Side-chain swaps in a minibinder against an Ead/Ea22-like protein

A tryptophan, the only one in the sequence shown, stands near the C-terminus of the target, an Ead/Ea22-like protein, in a helical region rich in aliphatic and charged side chains. The binder is a helical protein of 90 residues. Every structure and binding effect described here is predicted by computation, and none is measured.

Target sequence: MKQMTLIEMNGFLKGKCIPRDLKVNETNAEYLVRKFGELESKLNEQREYYEGVISDGSKRIAELESDSQAQKLVEAIIVAIENEQERLFDEDYLMDSKECIDVIREEVKRWNDSRAAGIKE

Starting binder: SMAEEYKQLIEEEAAAMREVVEALEPYMPDSPYLRRLKELLAEAERIARAFEEAGPGPEVLEEAAFRTHMEIADGLGEFIDVLREIRAAN

Each trial applies one or more swaps to the reference, the best design so far. The first reference is the starting binder, which has no reliably modelled position on the target. Swaps always refer to the binder, and target residues are identified as such.

1. E11P+V21I+L40V leaves predicted binding about the same. The swaps put a proline in helix 1 and alter aliphatic side chains in helices 1 and 2. Proline generally strains a helix, but with neither design docking reliably, any such cost may be hidden. The swaps are not kept.

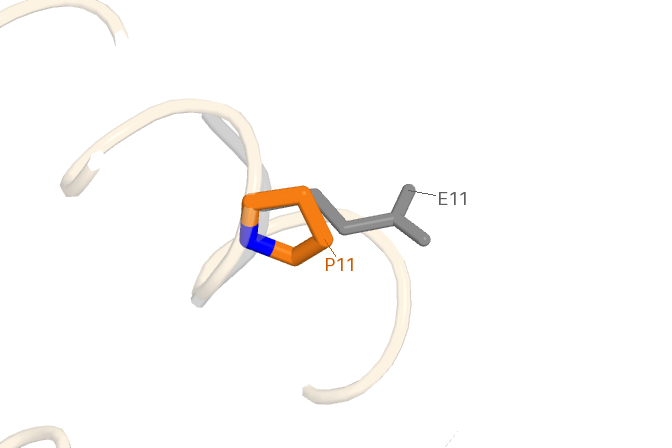
E11P, with the old binder overlaid on the new pose and no target residue near enough to draw; close-ups show old side chains in gray, new ones in orange and target residues in blue. In every panel, a dashed line is a polar contact in that particular model; a bond that most other predictions lack is treated as absent in the text.

2. A23T+I80V makes little predicted difference. Helix 1 gains a small hydroxyl-bearing side chain and helix 3 loses a methyl group. The placement stays uncertain, and the reference is unchanged.

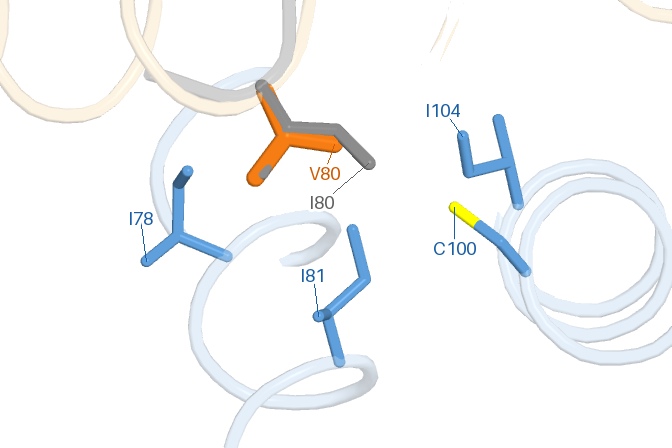
I80V with target I78, I81, C100 and I104.

3. E12W+E19Y+I80Y is expected to hurt. Aromatic rings replace two glutamates in helix 1 and an isoleucine in helix 3. Without a dependable pose on either side, contacts cannot explain the loss, and all three swaps are dropped.

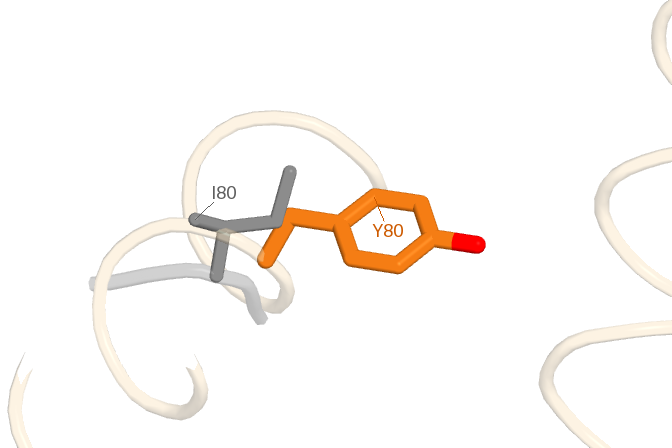
I80Y, with the old binder overlaid on the new pose and no target residue in range.

4. A73H+R87K is predicted to be roughly neutral. Both lie in helix 3, where one adds an imidazole ring and the other preserves a positive charge. No settled interface emerges, so the starting binder remains the reference.

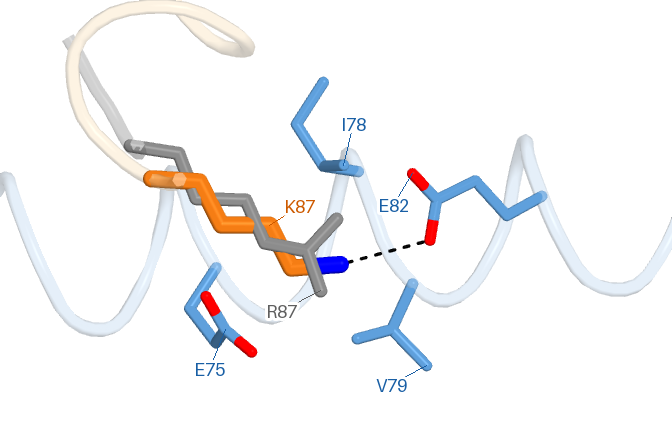
R87K with target E75, I78, V79 and E82.

5. E11A has no appreciable predicted effect. Removing this negative charge from helix 1 is not enough to define a binding position, and the swap is set aside.

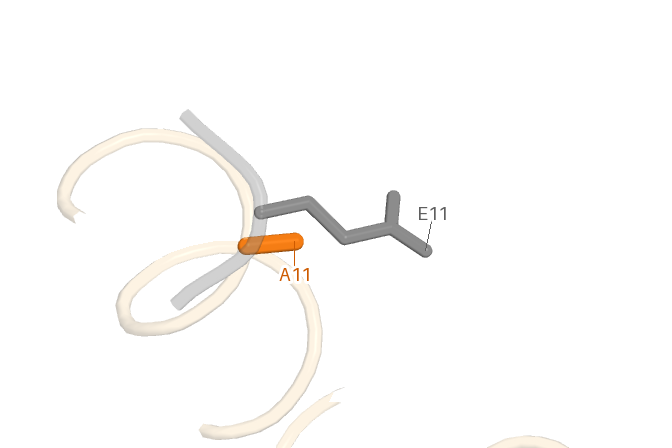
E11A, with no target residue close enough to draw.

6. E13D+Y27R+L83R gives a predicted loss. It shortens an acidic side chain in helix 1 and replaces a tyrosine there and a leucine in helix 3 with arginines. Giving up nonpolar surface may be costly, although the poses are too uncertain to confirm this. The reference stands.

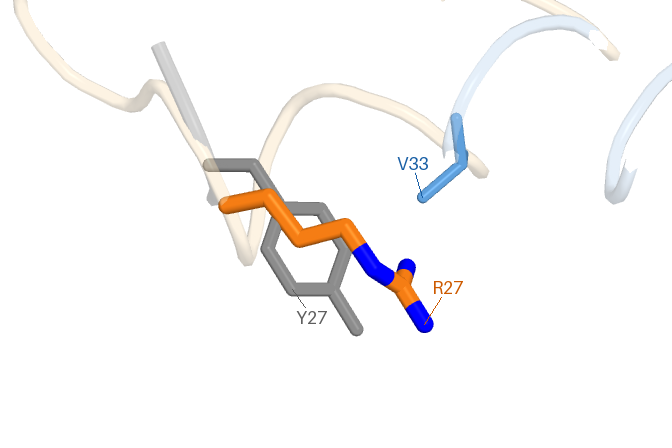
Y27R with target V33, the old binder overlaid on the new pose.

7. A73F+L83V+R87P is a poorer predicted binder. Helix 3 receives a bulky ring, a β-branched valine and a proline. The last two are generally unfavorable in helices, but no trustworthy contacts single out a cause. None is retained.

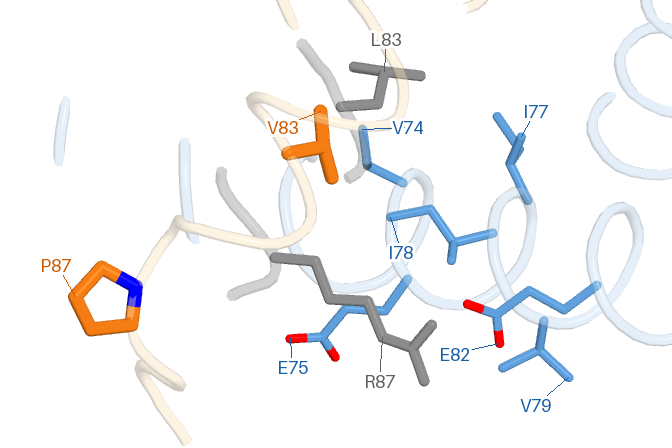
L83V+R87P with target V74, E75, I77, I78, V79 and E82.

8. L83Y+R84Q leaves the prediction essentially level. A larger aromatic side chain and the removal of a neighboring charge in helix 3 still yield no reliable docking, and the pair is discarded.

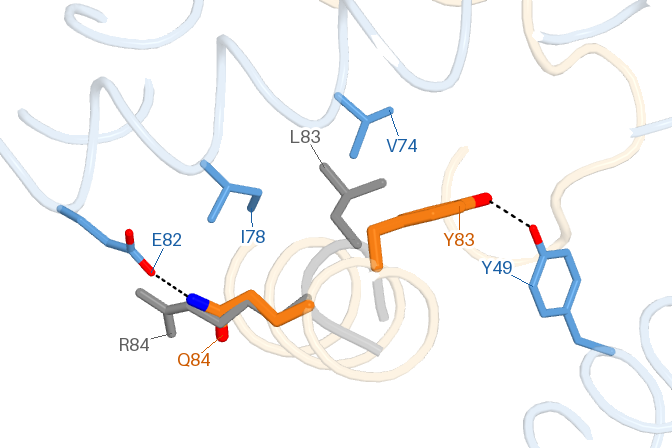
L83Y+R84Q with target Y49, V74, I78 and E82, the old binder overlaid on the new pose.

9. A23G+L40A brings a predicted gain and becomes the reference. The binder now takes a defined position, with G23 in helix 1 just grazing target V108 and N112, while A40 in helix 2 makes no lasting target contact. Nearby, binder V20 rests against target I104 and R105, and binder L24 against target L73 and V108. Glycine may let helix 1 approach more closely, or alanine may adjust the binder's internal packing; the trial does not separate the two.

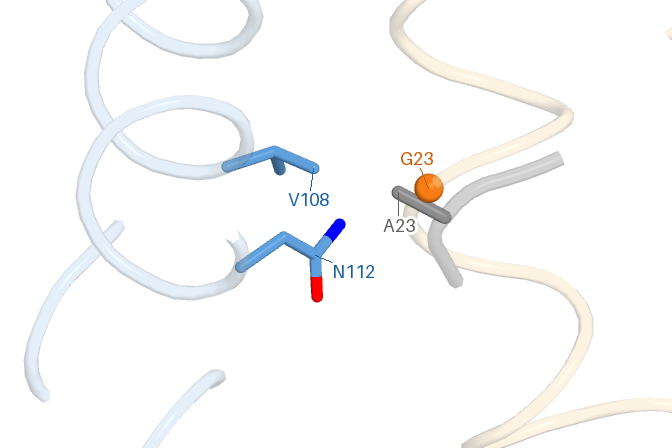
A23G with target V108 and N112.

10. E78R causes a large predicted loss. Binder E78, in helix 3, has no persistent contact with the target, yet reversing its charge leaves the complex without a reliable pose. The contacts offer no explanation, and the reference keeps its glutamate.

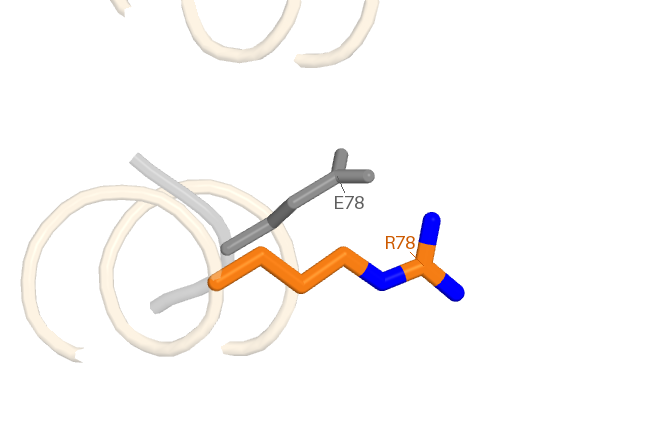
E78R, with no target residue within drawing distance.

11. L24R+Y27F is expected to hurt severely. In the reference, L24 lies against target L73 and V108, while Y27 packs with target Q69, A70, L73 and W111 and hydrogen-bonds to W111 and R115. The variant no longer docks convincingly. Arginine brings charge to a nonpolar patch and phenylalanine lacks the tyrosine hydroxyl, so either helix 1 swap could be responsible. Both are rejected.

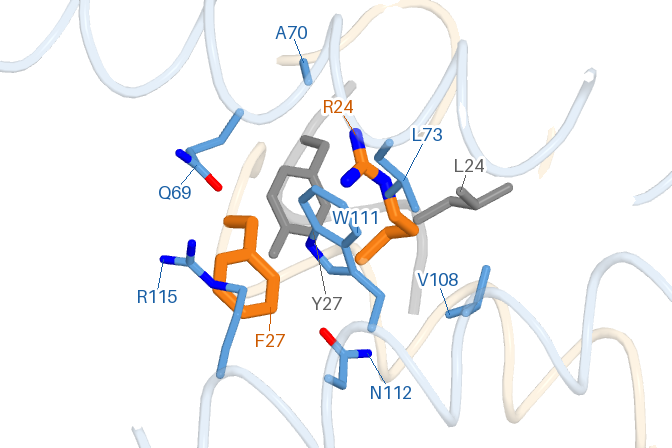
L24R+Y27F, overlaid on the earlier pose, with target Q69, A70, L73, V108, W111, N112 and R115.

12. V20M yields a better predicted binder and is carried forward. Methionine keeps the helix 1 contacts with target I104 and R105 and also reaches I101, plausibly because it is longer and more flexible than valine. The pose shifts as well: binder A16 meets target K98, binder E19 forms a salt bridge with target R105, and binder Y27 hydrogen-bonds to target N112, while binder L24 leaves target L73. The gain may therefore reflect the whole rearrangement.

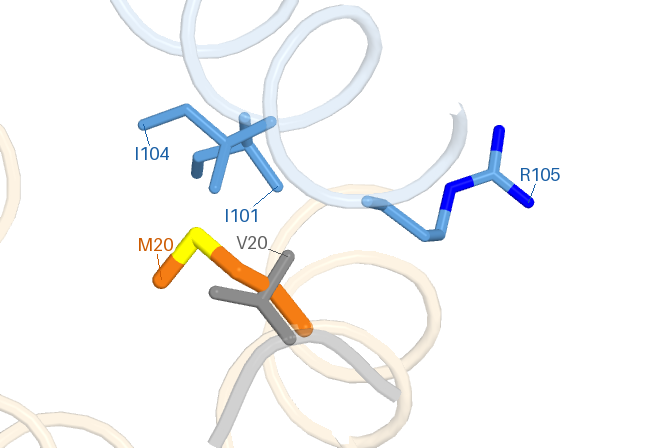
V20M with target I101, I104 and R105.

13. H69S produces a steep predicted loss. The histidine in helix 3 only brushes target S97, but with serine in its place the defined pose disappears. So faint a contact hardly accounts for the result; the ring may instead support the binder's own structure. H69 stays.

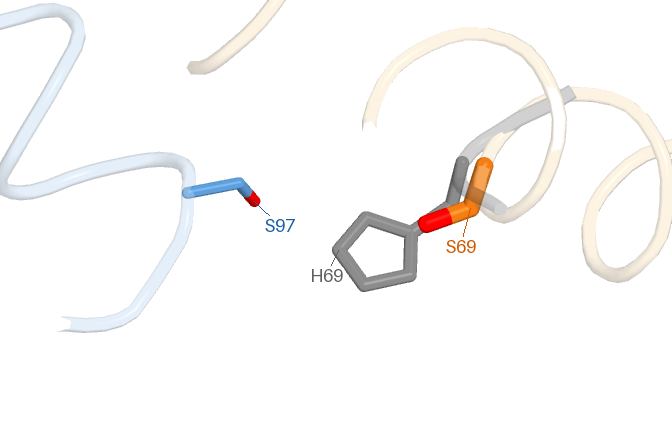
H69S, overlaid on the earlier pose, with target S97.

14. E11R+M20V+E78R gives a large predicted gain and becomes the reference. Neither arginine holds a steady target contact, and nor did the glutamates they replace. The binder shifts, so that the restored V20 lies against target I77, whereas M20 met I101, I104 and R105. Binder L9 now packs against target K98, and binder E12 forms a salt bridge with that lysine, though it also approaches the like-charged target D102. Binder A16, M17 and L24 give up their contacts with target K98, I101 and V108, respectively.

This variant differs from that of trial 10 only by E11R, so that swap is expected to help greatly when R78 is present. The target's helical region is acidic overall, and a less negative binder may suit it, although net charge alone would not explain trial 10.

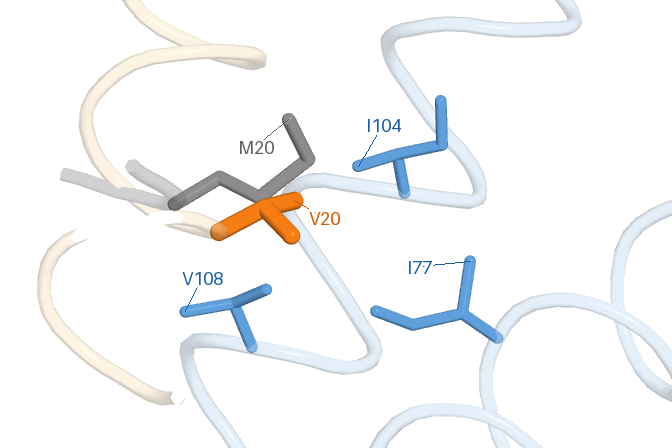
M20V with target I77, I104 and V108, the old binder overlaid on the new pose.

15. L24F+R87M+N90Y is a far poorer predicted binder. In the reference, L24 in helix 1 fits against target A70, L73 and V74. Binder R87 in helix 3 lies along target E75 and I78 and forms salt bridges with E75 and E82, while the terminal N90 touches target Q71. No dependable pose survives the swaps. Methionine cannot form those salt bridges, and either aromatic ring could crowd its surroundings, but the individual costs are unresolved. The reference is retained.

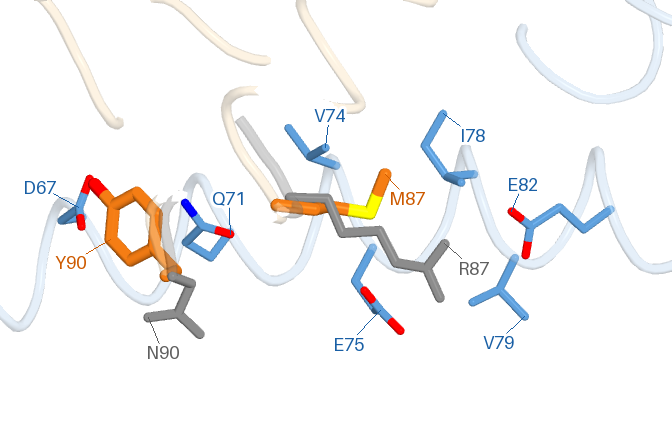
R87M+N90Y, overlaid on the earlier pose, with target D67, Q71, V74, E75, I78, V79 and E82.

16. R78E leads to a large predicted loss and is not adopted. R78 has no stable target contact, yet restoring glutamate leaves the binder without a reliable placement. Together with trials 10 and 14, this suggests that the arginines at 11 and 78 depend on each other: in this background, either alone loses the pose, while the pair is strongly favored. Direct contacts do not reveal why.

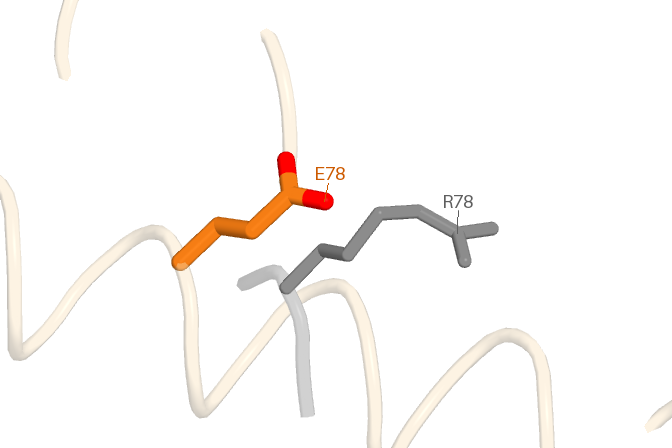
R78E, overlaid on the earlier pose, with no target residue near enough to show.

The best design overall is that of trial 14, which differs from the start by E11R+A23G+L40A+E78R. It is a far better predicted binder, and its interface is modelled with confidence.

Final binder: SMAEEYKQLIREEAAAMREVVEGLEPYMPDSPYLRRLKEALAEAERIARAFEEAGPGPEVLEEAAFRTHMEIADGLGRFIDVLREIRAAN

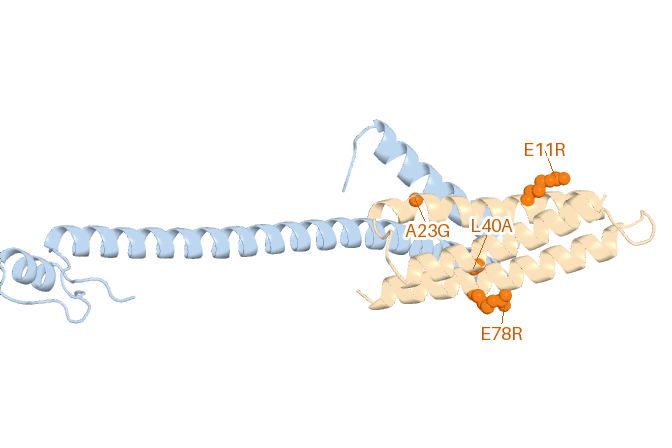
The final complex, with the target in pale blue, the binder in pale orange and side chains that differ from the start as orange spheres.

The predictions favor a binder that covers the target's nonpolar helical surface with aliphatic side chains from helices 1 and 3. Binder V20 meets target I77, and binder L24 and M28 converge on target A70, with L24 also covering L73 and V74. Binder I80 meets target I81 and I104, while binder L83 and I86 share target V74, with L83 extending to I78. At one end, the aromatic binder Y27 packs with target S66, Q69, A70 and W111. Backbone hydrogen bonds link binder Y27 to target S66 and binder I86 to target Q71.

Around this core, the modelled interface pairs opposite charges: acidic binder E12 and E19 with target K98 and R105, and basic binder R87 with target E75 and E82. Binder L9, E13 and A16 add packing along target K98, I101 and R105. Many of these positions are never varied alone, so their roles are inferred from the modelled structure.

The predictions also favor keeping the small G23 and A40, histidine at 69, and arginine at both 11 and 78, although these show little or no target contact. They disfavor serine at 69, a lone arginine at 11 or 78 in the G23 and A40 background, and the combinations that put charge or bulk at 24 while removing the Y27 hydroxyl or the R87 charge.